# Mutating a nanobody against Vibrio cholerae VC_A0354

Target, the UPF0157 protein VC_A0354 of Vibrio cholerae serotype O1: MSRGGFGGLCLGLVVMRCQPLRRALCLLGDNMQFYKADEYQASCENLYRKYELEIAALLPDASIEHIGTSSIPNAVSKGDLDILVGVNGKELENAVKLLSTLGFNEKSDTLRTPELCMLENSSGEDVAFQVVANGSEFEFFVGFRDKLRKNPELVQRYNELKISCTGWSHEEYRRKKSAFIERVLGQA

Starting binder, a 120-residue nanobody: QVQLVESGGGLVQPGGSLRLSCAASGFTISNYIMTWVRQAPGKGPEWIAVILRNGKTYRTDSTKGRFTISRDNAKNTLYLQMTSLKPEDTALYYCAKYSPFVGGGSDIYRGPGTQVTVSS

Folding the sequences together gives this model.
């Protein structure tokens, strides 16, 4: 995490996650803290475009999607970036190997199957790749994003849920978040 | 309240068989991706087998086809049938429920696990 803030305006804005703006998160510890979309999404979009080019150079046939809350207009977030990398299932292990050359490693405490592998950045950027097999259940990342992009009332409910979890432990927040996602996707 | 309780572990001789059970409550297992994971001493967690909502299964290559995941929806119970056990299979085995999660990781709820020890 970078600590390179700008002047007084930047101390209010410099708490954003995309490189120079993490100072406020360090001051608040491990409790859940959320930022408004205009505080982080432009930086996340620039970082997404950077990785999109790097991934496409390694995997020219991959489907590359900006996913997660940073891809949803008006969503509040911790400012992390998630990228879906969709590949033919037979190529998933090779894709994981190639993507590791960008400084990403398998996150060992996540679900791993022949159709799904989460990679996390080893350099301190809060970026993850969701490497998924095309046609698998794990395309739900795109489905969830698309449903929220089309329904501002759902985004408002999601934001209210997140804000109500301010100051909660990460585990408590994850349980509430997962329940919401399940409802949006029609899993129950 | 979501709960997963594993059972069926124990001490077994090499070449033996065990059937692990995972009793689930607070949710219907057929609505979720369910998995078995093991953690051997000094190693990180290793996924073993997965059963998808539609019943399709995957197994890790490391067990060379010796372990089979299944479920009994009427009993809301997940199983791992283990055969031809070897000392390297010694580990804590636990089942887990995967919930969809976007951003910052995955939402895996696991039980406390059951110990399998393969020793002569």
């Amino acid at each position: 995490m970078s600590r390179g803030g700008f002047g007084g305006l930047c101390l209010g804005l410099v708490v954003m996650r995309c490189q120079p703006l993490r100072r406020a998160l360090c001051l608040l510890g491990d409790n859940m803290q959320f930022y408004k979309a205009d505080e982080y999404q432009a930086s996340c979009e620039n970082l997404y475009r950077k990785y999109e080019l790097e991934i496409a150079a390694l995997l020219p046939d991959a489907s590359i999607e900006h996913i997660g809350t940073s891809s949803i207009p008006n969503a509040v977030s911790k400012g992390d970036l998630d990228i879906l990398v969709g590949v033919n299932g037979k190529e998933l292990e090779n894709a994981v190997k190639l993507l590791s050359t960008l400084g990403f490693n398998e996150k060992s405490d996540t679900l791993r199957t022949p159709e799904l592998c989460m990679l996390e950045n080893s350099s301190g950027e809060d970026v993850a790749f969701q490497v998924v097999a095309n046609g698998s259940e794990f395309e739900f990342f795109v489905g969830f994003r698309d449903k929220l992009r089309k329904n501002p009332e759902l985004v408002q409910r999601y934001n209210e849920l997140k804000i109500s979890c301010t100051g909660w432990s990460h585990e408590e927040y994850r349980r509430k978040k997962s329940a919401f996602i399940e409802r949006v996707l029609g899993q129950a | 309240q979501v709960q997963l309780v594993e059972s069926g572990g124990g001490l077994v001789q090499p070449g033996g068989s065990l059937r692990l059970s995972c009793a689930a409550s607070g949710f219907t297992i057929s609505n979720y991706i369910m998995t078995w994971v093991r953690q051997a001493p000094g190693k990180g967690p290793e996924w073993i087998a997965v059963i998808l909502r539609n019943g399709k299964t995957y197994r890790t290559d490391s067990t060379k086809g010796r372990f089979t995941i299944s479920r009994d929806n009427a009993k809301n119970t997940l199983y791992l049938q283990m055969t031809s056990l070897k000392p390297e299979d010694t580990a804590l085995y636990y089942c887990a429920k995967y919930s969809p999660f976007v951003g910052g990781g995955s939402d895996i709820y696991r039980g406390p696990g059951t110990q399998v020890t393969v020793s002569s």

The target site combines a hydrophobic patch (Leu111, Phe138, Phe140, Ile181) with charged residues such as Glu115, Glu137, Arg174 and Glu182. It is formed mainly by helices and the loop from Asp109 to Glu115. Numbering is sequential along each chain and follows no antibody scheme.

All structures and outcomes here come from comparing computed models, not from measurements. Each mutant is made from and judged against the reference, the best design so far.

## 1. Y98L

Problem: Binder Tyr98, in CDR3, rests against target Leu111, Phe138 and Phe140. For binding, is Y98L one to keep or toss?

Solution: Toss; predicted binding worsens. Leu98 only grazes target Leu111, and the binder shifts position. Leucine probably lacks the reach and flat surface that let a ring meet both phenylalanines.

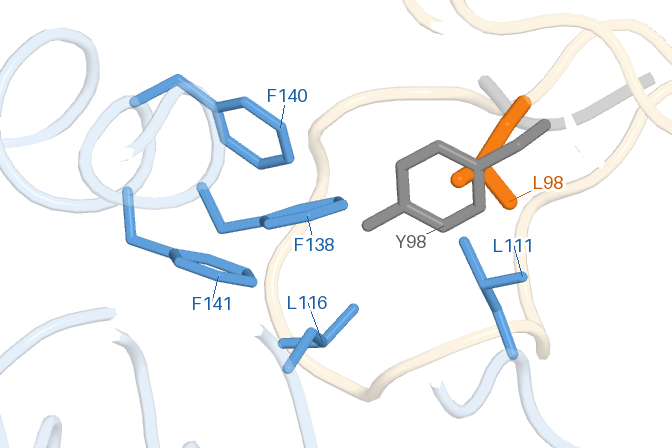
Y98L, with the old side chain gray, the new one orange, and target residues including Leu111, Phe138 and Phe140 blue. Dashes in these pictures mark polar contacts in a single prediction; the discussion ignores those that don't recur across predictions.

## 2. G105L

Problem: Binder Gly105, in CDR3, just brushes target Thr110. Is predicted binding lower or higher after G105L?

Solution: Higher, so this mutant becomes the reference. Leu105 lies against target Asp109 and Thr110 and forms a backbone-to-backbone hydrogen bond with Asp109. Replacing glycine likely adds contact surface and steadies CDR3 beside the target loop.

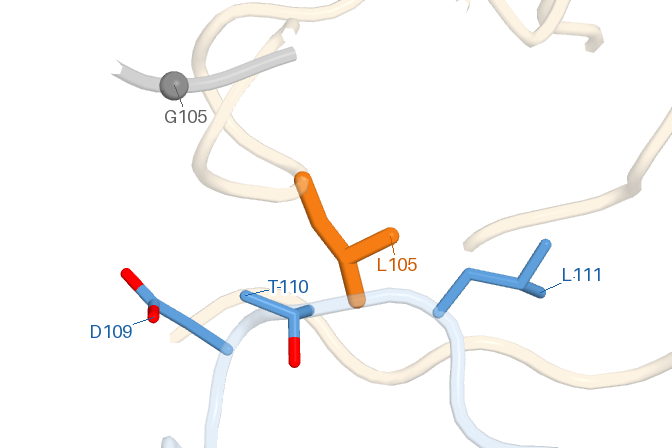
G105L beside target Asp109, Thr110 and Leu111, with the old binder overlaid on the new pose.

## 3. D107E

Problem: Binder Asp107, in CDR3, forms a salt bridge with target Arg174. If I introduce D107E, does predicted binding go down?

Solution: Yes, it drops, and Asp107 stays. Glu107 keeps the salt bridge, so charge alone is not enough. Its extra methylene may displace the loop, which would fit the reshuffled contacts elsewhere.

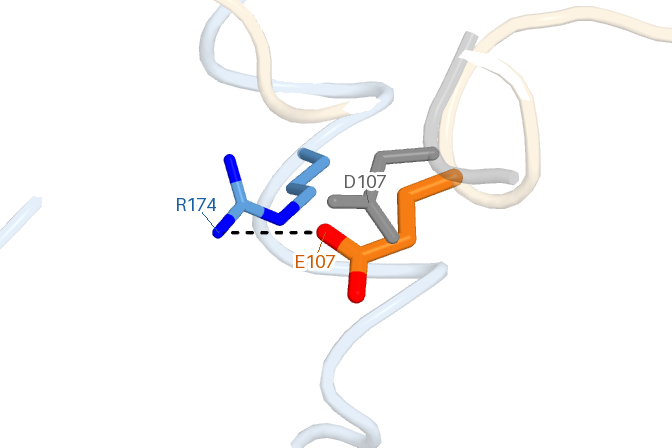
D107E with target Arg174.

## 4. Y58F, G103N and G104P

Problem: Binder Tyr58, in CDR2, lines target Thr113, Pro114 and Glu115, hydrogen-bonding to the last. In CDR3, Gly103 skims target Thr110, and Gly104 skims Asp109 and Thr110. Are Y58F, G103N and G104P together beneficial, detrimental or neutral?

Solution: Neutral in the prediction, so the reference stands. Phe58 keeps the ring contacts without the hydrogen bond, Asn103 meets target Met118 and hydrogen-bonds to Gln130, and Pro104 remains peripheral. The effects may cancel, or each may be small.

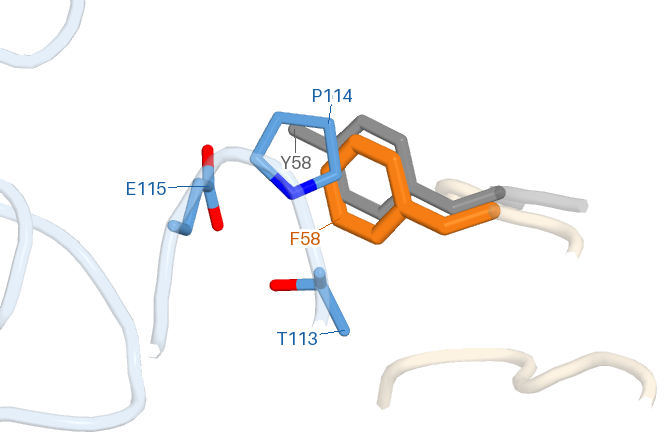
Y58F with target Thr113, Pro114 and Glu115.

## 5. S99N

Problem: Binder Ser99, in CDR3, hydrogen-bonds to target Ser178 and Glu182. S99N: keep or toss?

Solution: Either; predicted binding is about the same, and the reference retains serine. Asn99 makes only glancing contact with target Ser178, Ile181 and Glu182. The serine's bonds may be worth little, or new contacts from binder Pro100 and Phe101 may compensate.

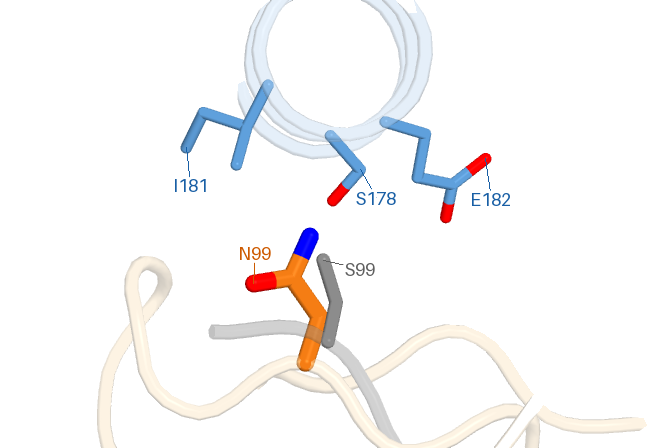
S99N with target Ser178, Ile181 and Glu182.

## 6. D107F

Problem: Binder Asp107 leans on target Arg174 and pairs with its charge. Is predicted binding lower or higher after D107F?

Solution: Lower, so the mutation is dropped. Phe107 finds no lasting contact with the target. The likely cost is a salt bridge given up with nothing at that position to replace it.

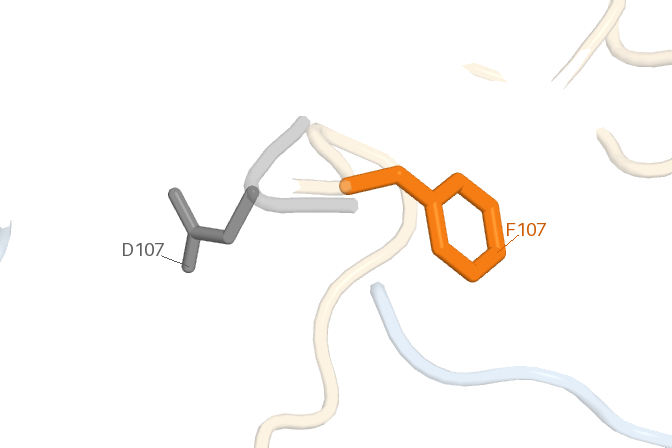
D107F, with the old binder overlaid on the new pose and no target residue near enough to draw.

## 7. Y32R

Problem: Binder Tyr32, in CDR1, touches target Glu182 and Gln187 and hydrogen-bonds to the Gln187 backbone. If I introduce Y32R, does predicted binding go down?

Solution: No, it holds steady, and the reference is unchanged. Arg32 touches both residues and forms a salt bridge with Glu182, while binder Ser99 loses its bond to that glutamate. One polar interaction may simply be replacing others.

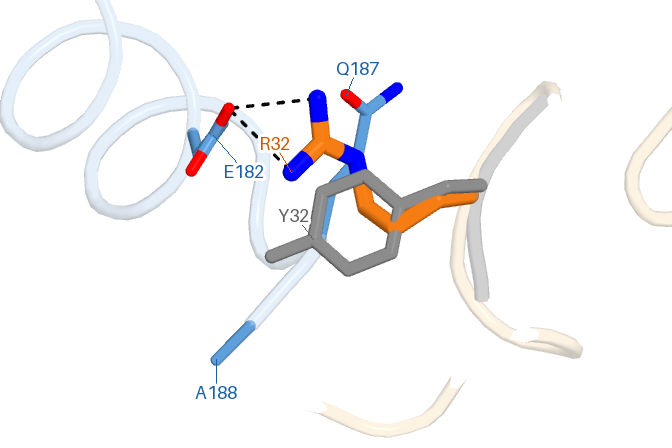
Y32R with target Glu182, Gln187 and Ala188.

## 8. Y32F, N54S and G103N

Problem: Binder Tyr32 contacts target Glu182 and Gln187, Asn54 in CDR2 hydrogen-bonds through its backbone to target Glu137, and Gly103 skims target Thr110. Which label fits Y32F, N54S and G103N together: beneficial, detrimental or neutral?

Solution: Beneficial, as modelled, and all three enter the reference. Phe32 keeps both neighbours but loses the hydrogen bond to Gln187. Ser54 adds a side-chain bond to Glu137, and Asn103 reaches target Met118. These additions plausibly help, but no single mutation can take the credit.

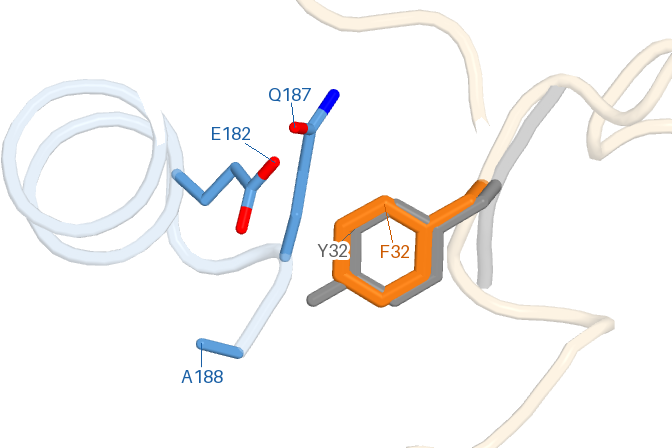
Y32F with target Glu182, Gln187 and Ala188.

## 9. T35Y

Problem: Binder Thr35, in CDR1, scarcely reaches target Leu111. Should T35Y be kept or tossed?

Solution: Either; computed binding is essentially unaffected, and Thr35 stays. Tyr35 settles against Leu111, but binder Arg53 loses its salt bridge to target Glu137. Added hydrophobic contact may be offset by such losses.

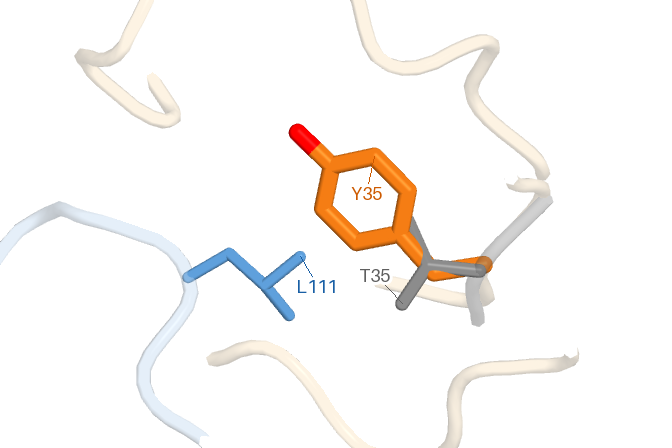
T35Y with target Leu111.

## 10. R53H

Problem: Binder Arg53, in CDR2, holds target Glu137 by a salt bridge and a backbone hydrogen bond. Is predicted binding lower or higher after R53H?

Solution: Neither; it is essentially the same, so the reference stands. His53 keeps the backbone bond and makes side-chain hydrogen bonds to target Glu137 and Gln187. These appear to substitute for the charge pair.

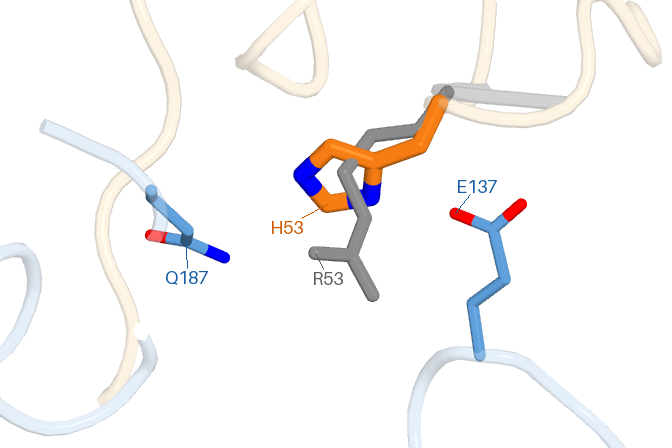
R53H with target Glu137 and Gln187.

## 11. Y58H, F101G and N103P

Problem: Binder Tyr58 lines target Thr113 to Glu115, and binder Asn103 touches target Met118. In CDR3, Phe101 nestles among target Gly68, Phe141, Phe144 and Ile181, its backbone bonded to Lys177. If I introduce Y58H, F101G and N103P, does predicted binding go down?

Solution: No, it holds steady, and the reference remains. His58 loses Glu115, Gly101 keeps only the backbone bond, and Pro103 still meets Met118. The contacts do not readily explain why losing so much costs so little.

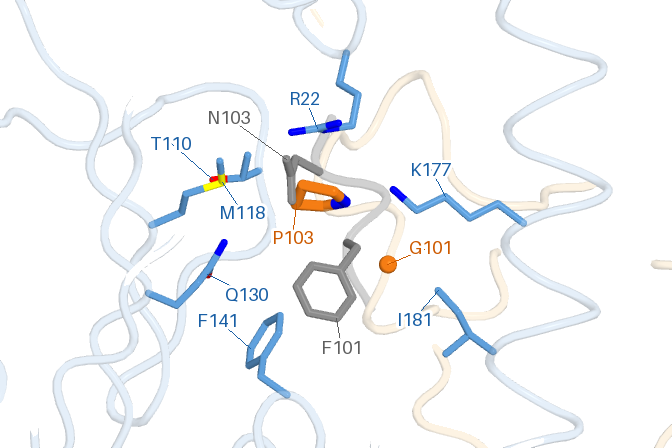
F101G and N103P with target residues including Met118, Phe141, Lys177 and Ile181.

## 12. D107F

Problem: In the current reference, binder Asp107 still pairs with target Arg174. Is D107F beneficial, detrimental or neutral in this background?

Solution: Detrimental to predicted binding, so Asp107 stays. This time Phe107 lies against target Met1, Glu171 and Arg174. Ring contact with this largely charged surface seems a poor substitute for the aspartate's salt bridge.

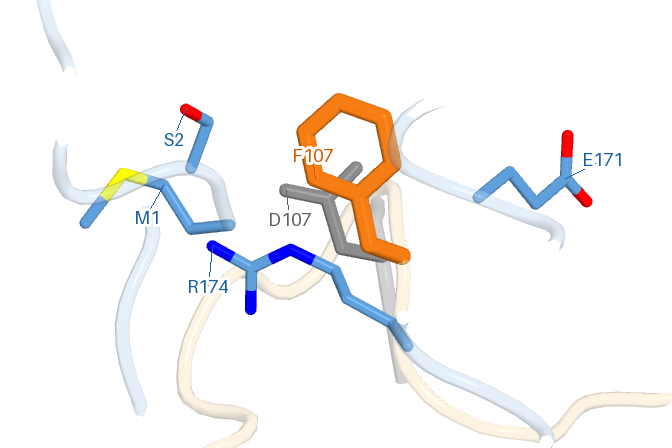
D107F with target Met1, Ser2, Glu171 and Arg174.

## 13. N103P

Problem: Binder Asn103 sits against target Met118, a strand residue. N103P on its own: keep or toss?

Solution: Keep; predicted binding improves slightly, giving a new reference. Pro103 preserves the Met118 contact, and binder Val102 now reaches target Arg174. Proline may stiffen CDR3 while offering a nonpolar surface suited to methionine.

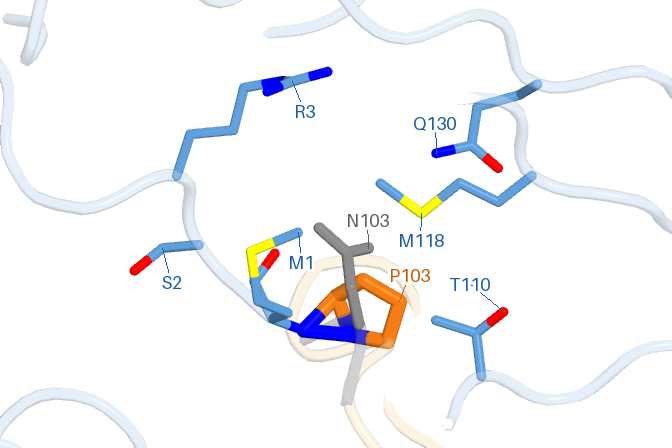
N103P with target residues including Thr110, Met118 and Gln130.

## 14. F101Y, G104D and D107F

Problem: Binder Phe101 contacts target Phe141, Phe144, Ile181 and Lys177. Binder Gly104 brushes target Asp109 and Thr110, and binder Asp107 pairs with target Arg174. Is predicted binding lower or higher after F101Y, G104D and D107F?

Solution: Lower, and none is carried forward. Tyr101 keeps the hydrophobic contacts and bonds to the Phe141 backbone. Asp104 forms salt bridges with target Lys107 and Arg174 but sits near the negative Asp109, while Phe107 gives up its position's salt bridge. D107F is the likeliest cause given its results alone, though charge repulsion may contribute.

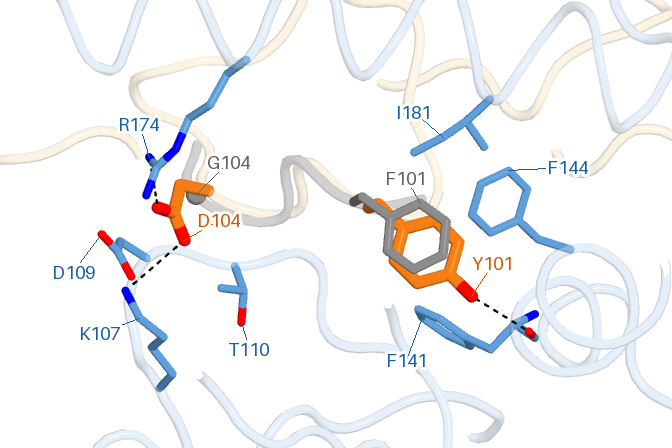
F101Y and G104D with target residues including Lys107, Asp109, Phe141 and Arg174.

## 15. P103D

Problem: Binder Pro103 rests on target Met118. If I introduce P103D, does predicted binding go down?

Solution: Yes, it drops, and Pro103 stays. Asp103 still meets Met118 and even gains a salt bridge and a hydrogen bond with target Arg3, so contacts alone do not explain the result. Pairing with a possibly mobile chain end may not repay losing proline's rigidity and placing a charge beside methionine.

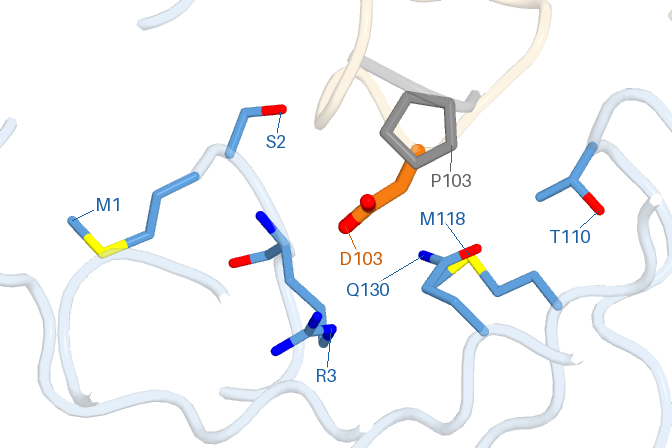
P103D with target residues including Arg3, Thr110 and Met118.

## 16. F101G, V102I and G104P

Problem: In binder CDR3, Phe101 contacts target Phe141, Phe144, Ile181 and Lys177, Val102 touches target Arg174, and Gly104 skims target Asp109 and Thr110. Are F101G, V102I and G104P together beneficial, detrimental or neutral?

Solution: Detrimental, as computed, so the reference stands. Gly101 makes only faint contacts, Ile102 reaches target residues including Phe144, Tyr158 and Ile181, and Pro104 meets target Met118. The binder shifts, and its Trp47 and Val50 lose target Leu111. A reshaped CDR3 may pull the nanobody off that loop, but no one mutation can be blamed.

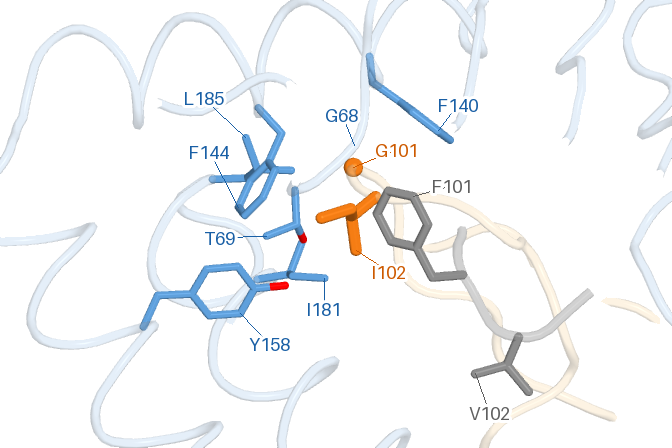
V102I and F101G with target residues including Phe144, Tyr158 and Ile181, the old binder overlaid on the new pose.

## The best design and what the target favors

Mutant 13 is the best overall. It carries Y32F, N54S, G103P and G105L, and its predicted binding is far better than that of the start.

Final sequence: QVQLVESGGGLVQPGGSLRLSCAASGFTISNFIMTWVRQAPGKGPEWIAVILRSGKTYRTDSTKGRFTISRDNAKNTLYLQMTSLKPEDTALYYCAKYSPFVPGLSDIYRGPGTQVTVSS

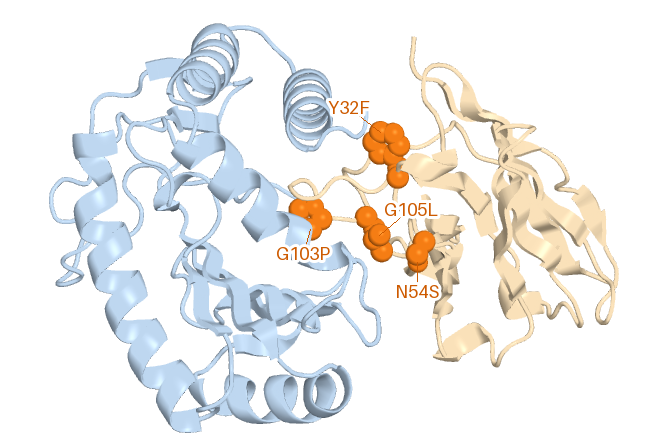
The final complex, with the target pale blue, the binder pale orange and side chains that differ from the start as orange spheres.

CDR3 carries much of this confidently modelled interface. The predictions favor aromatic Tyr98 by target Leu111, leucine at 105 against target Asp109 and Thr110, and the short, acidic Asp107 opposite target Arg174. At binder position 103, beside target Met118, they slightly prefer proline to asparagine. Binder Phe32 and Ser54 are favored only as part of a group, with the serine hydroxyl bonding to target Glu137.

Binder Trp47 and Val50 cover target Leu111, while binder Lys56 and Lys97 pair with target Glu115 and Glu182, though none of these four is varied. The models tolerate the alternatives tried at binder positions 32, 35, 53, 58 and 99. Binder Phe101 fills a hydrophobic patch, yet one combination does without it.

The predictions argue against shrinking Tyr98 to leucine, replacing Asp107 with glutamate or phenylalanine, putting aspartate at 103, and combining F101G, V102I and G104P.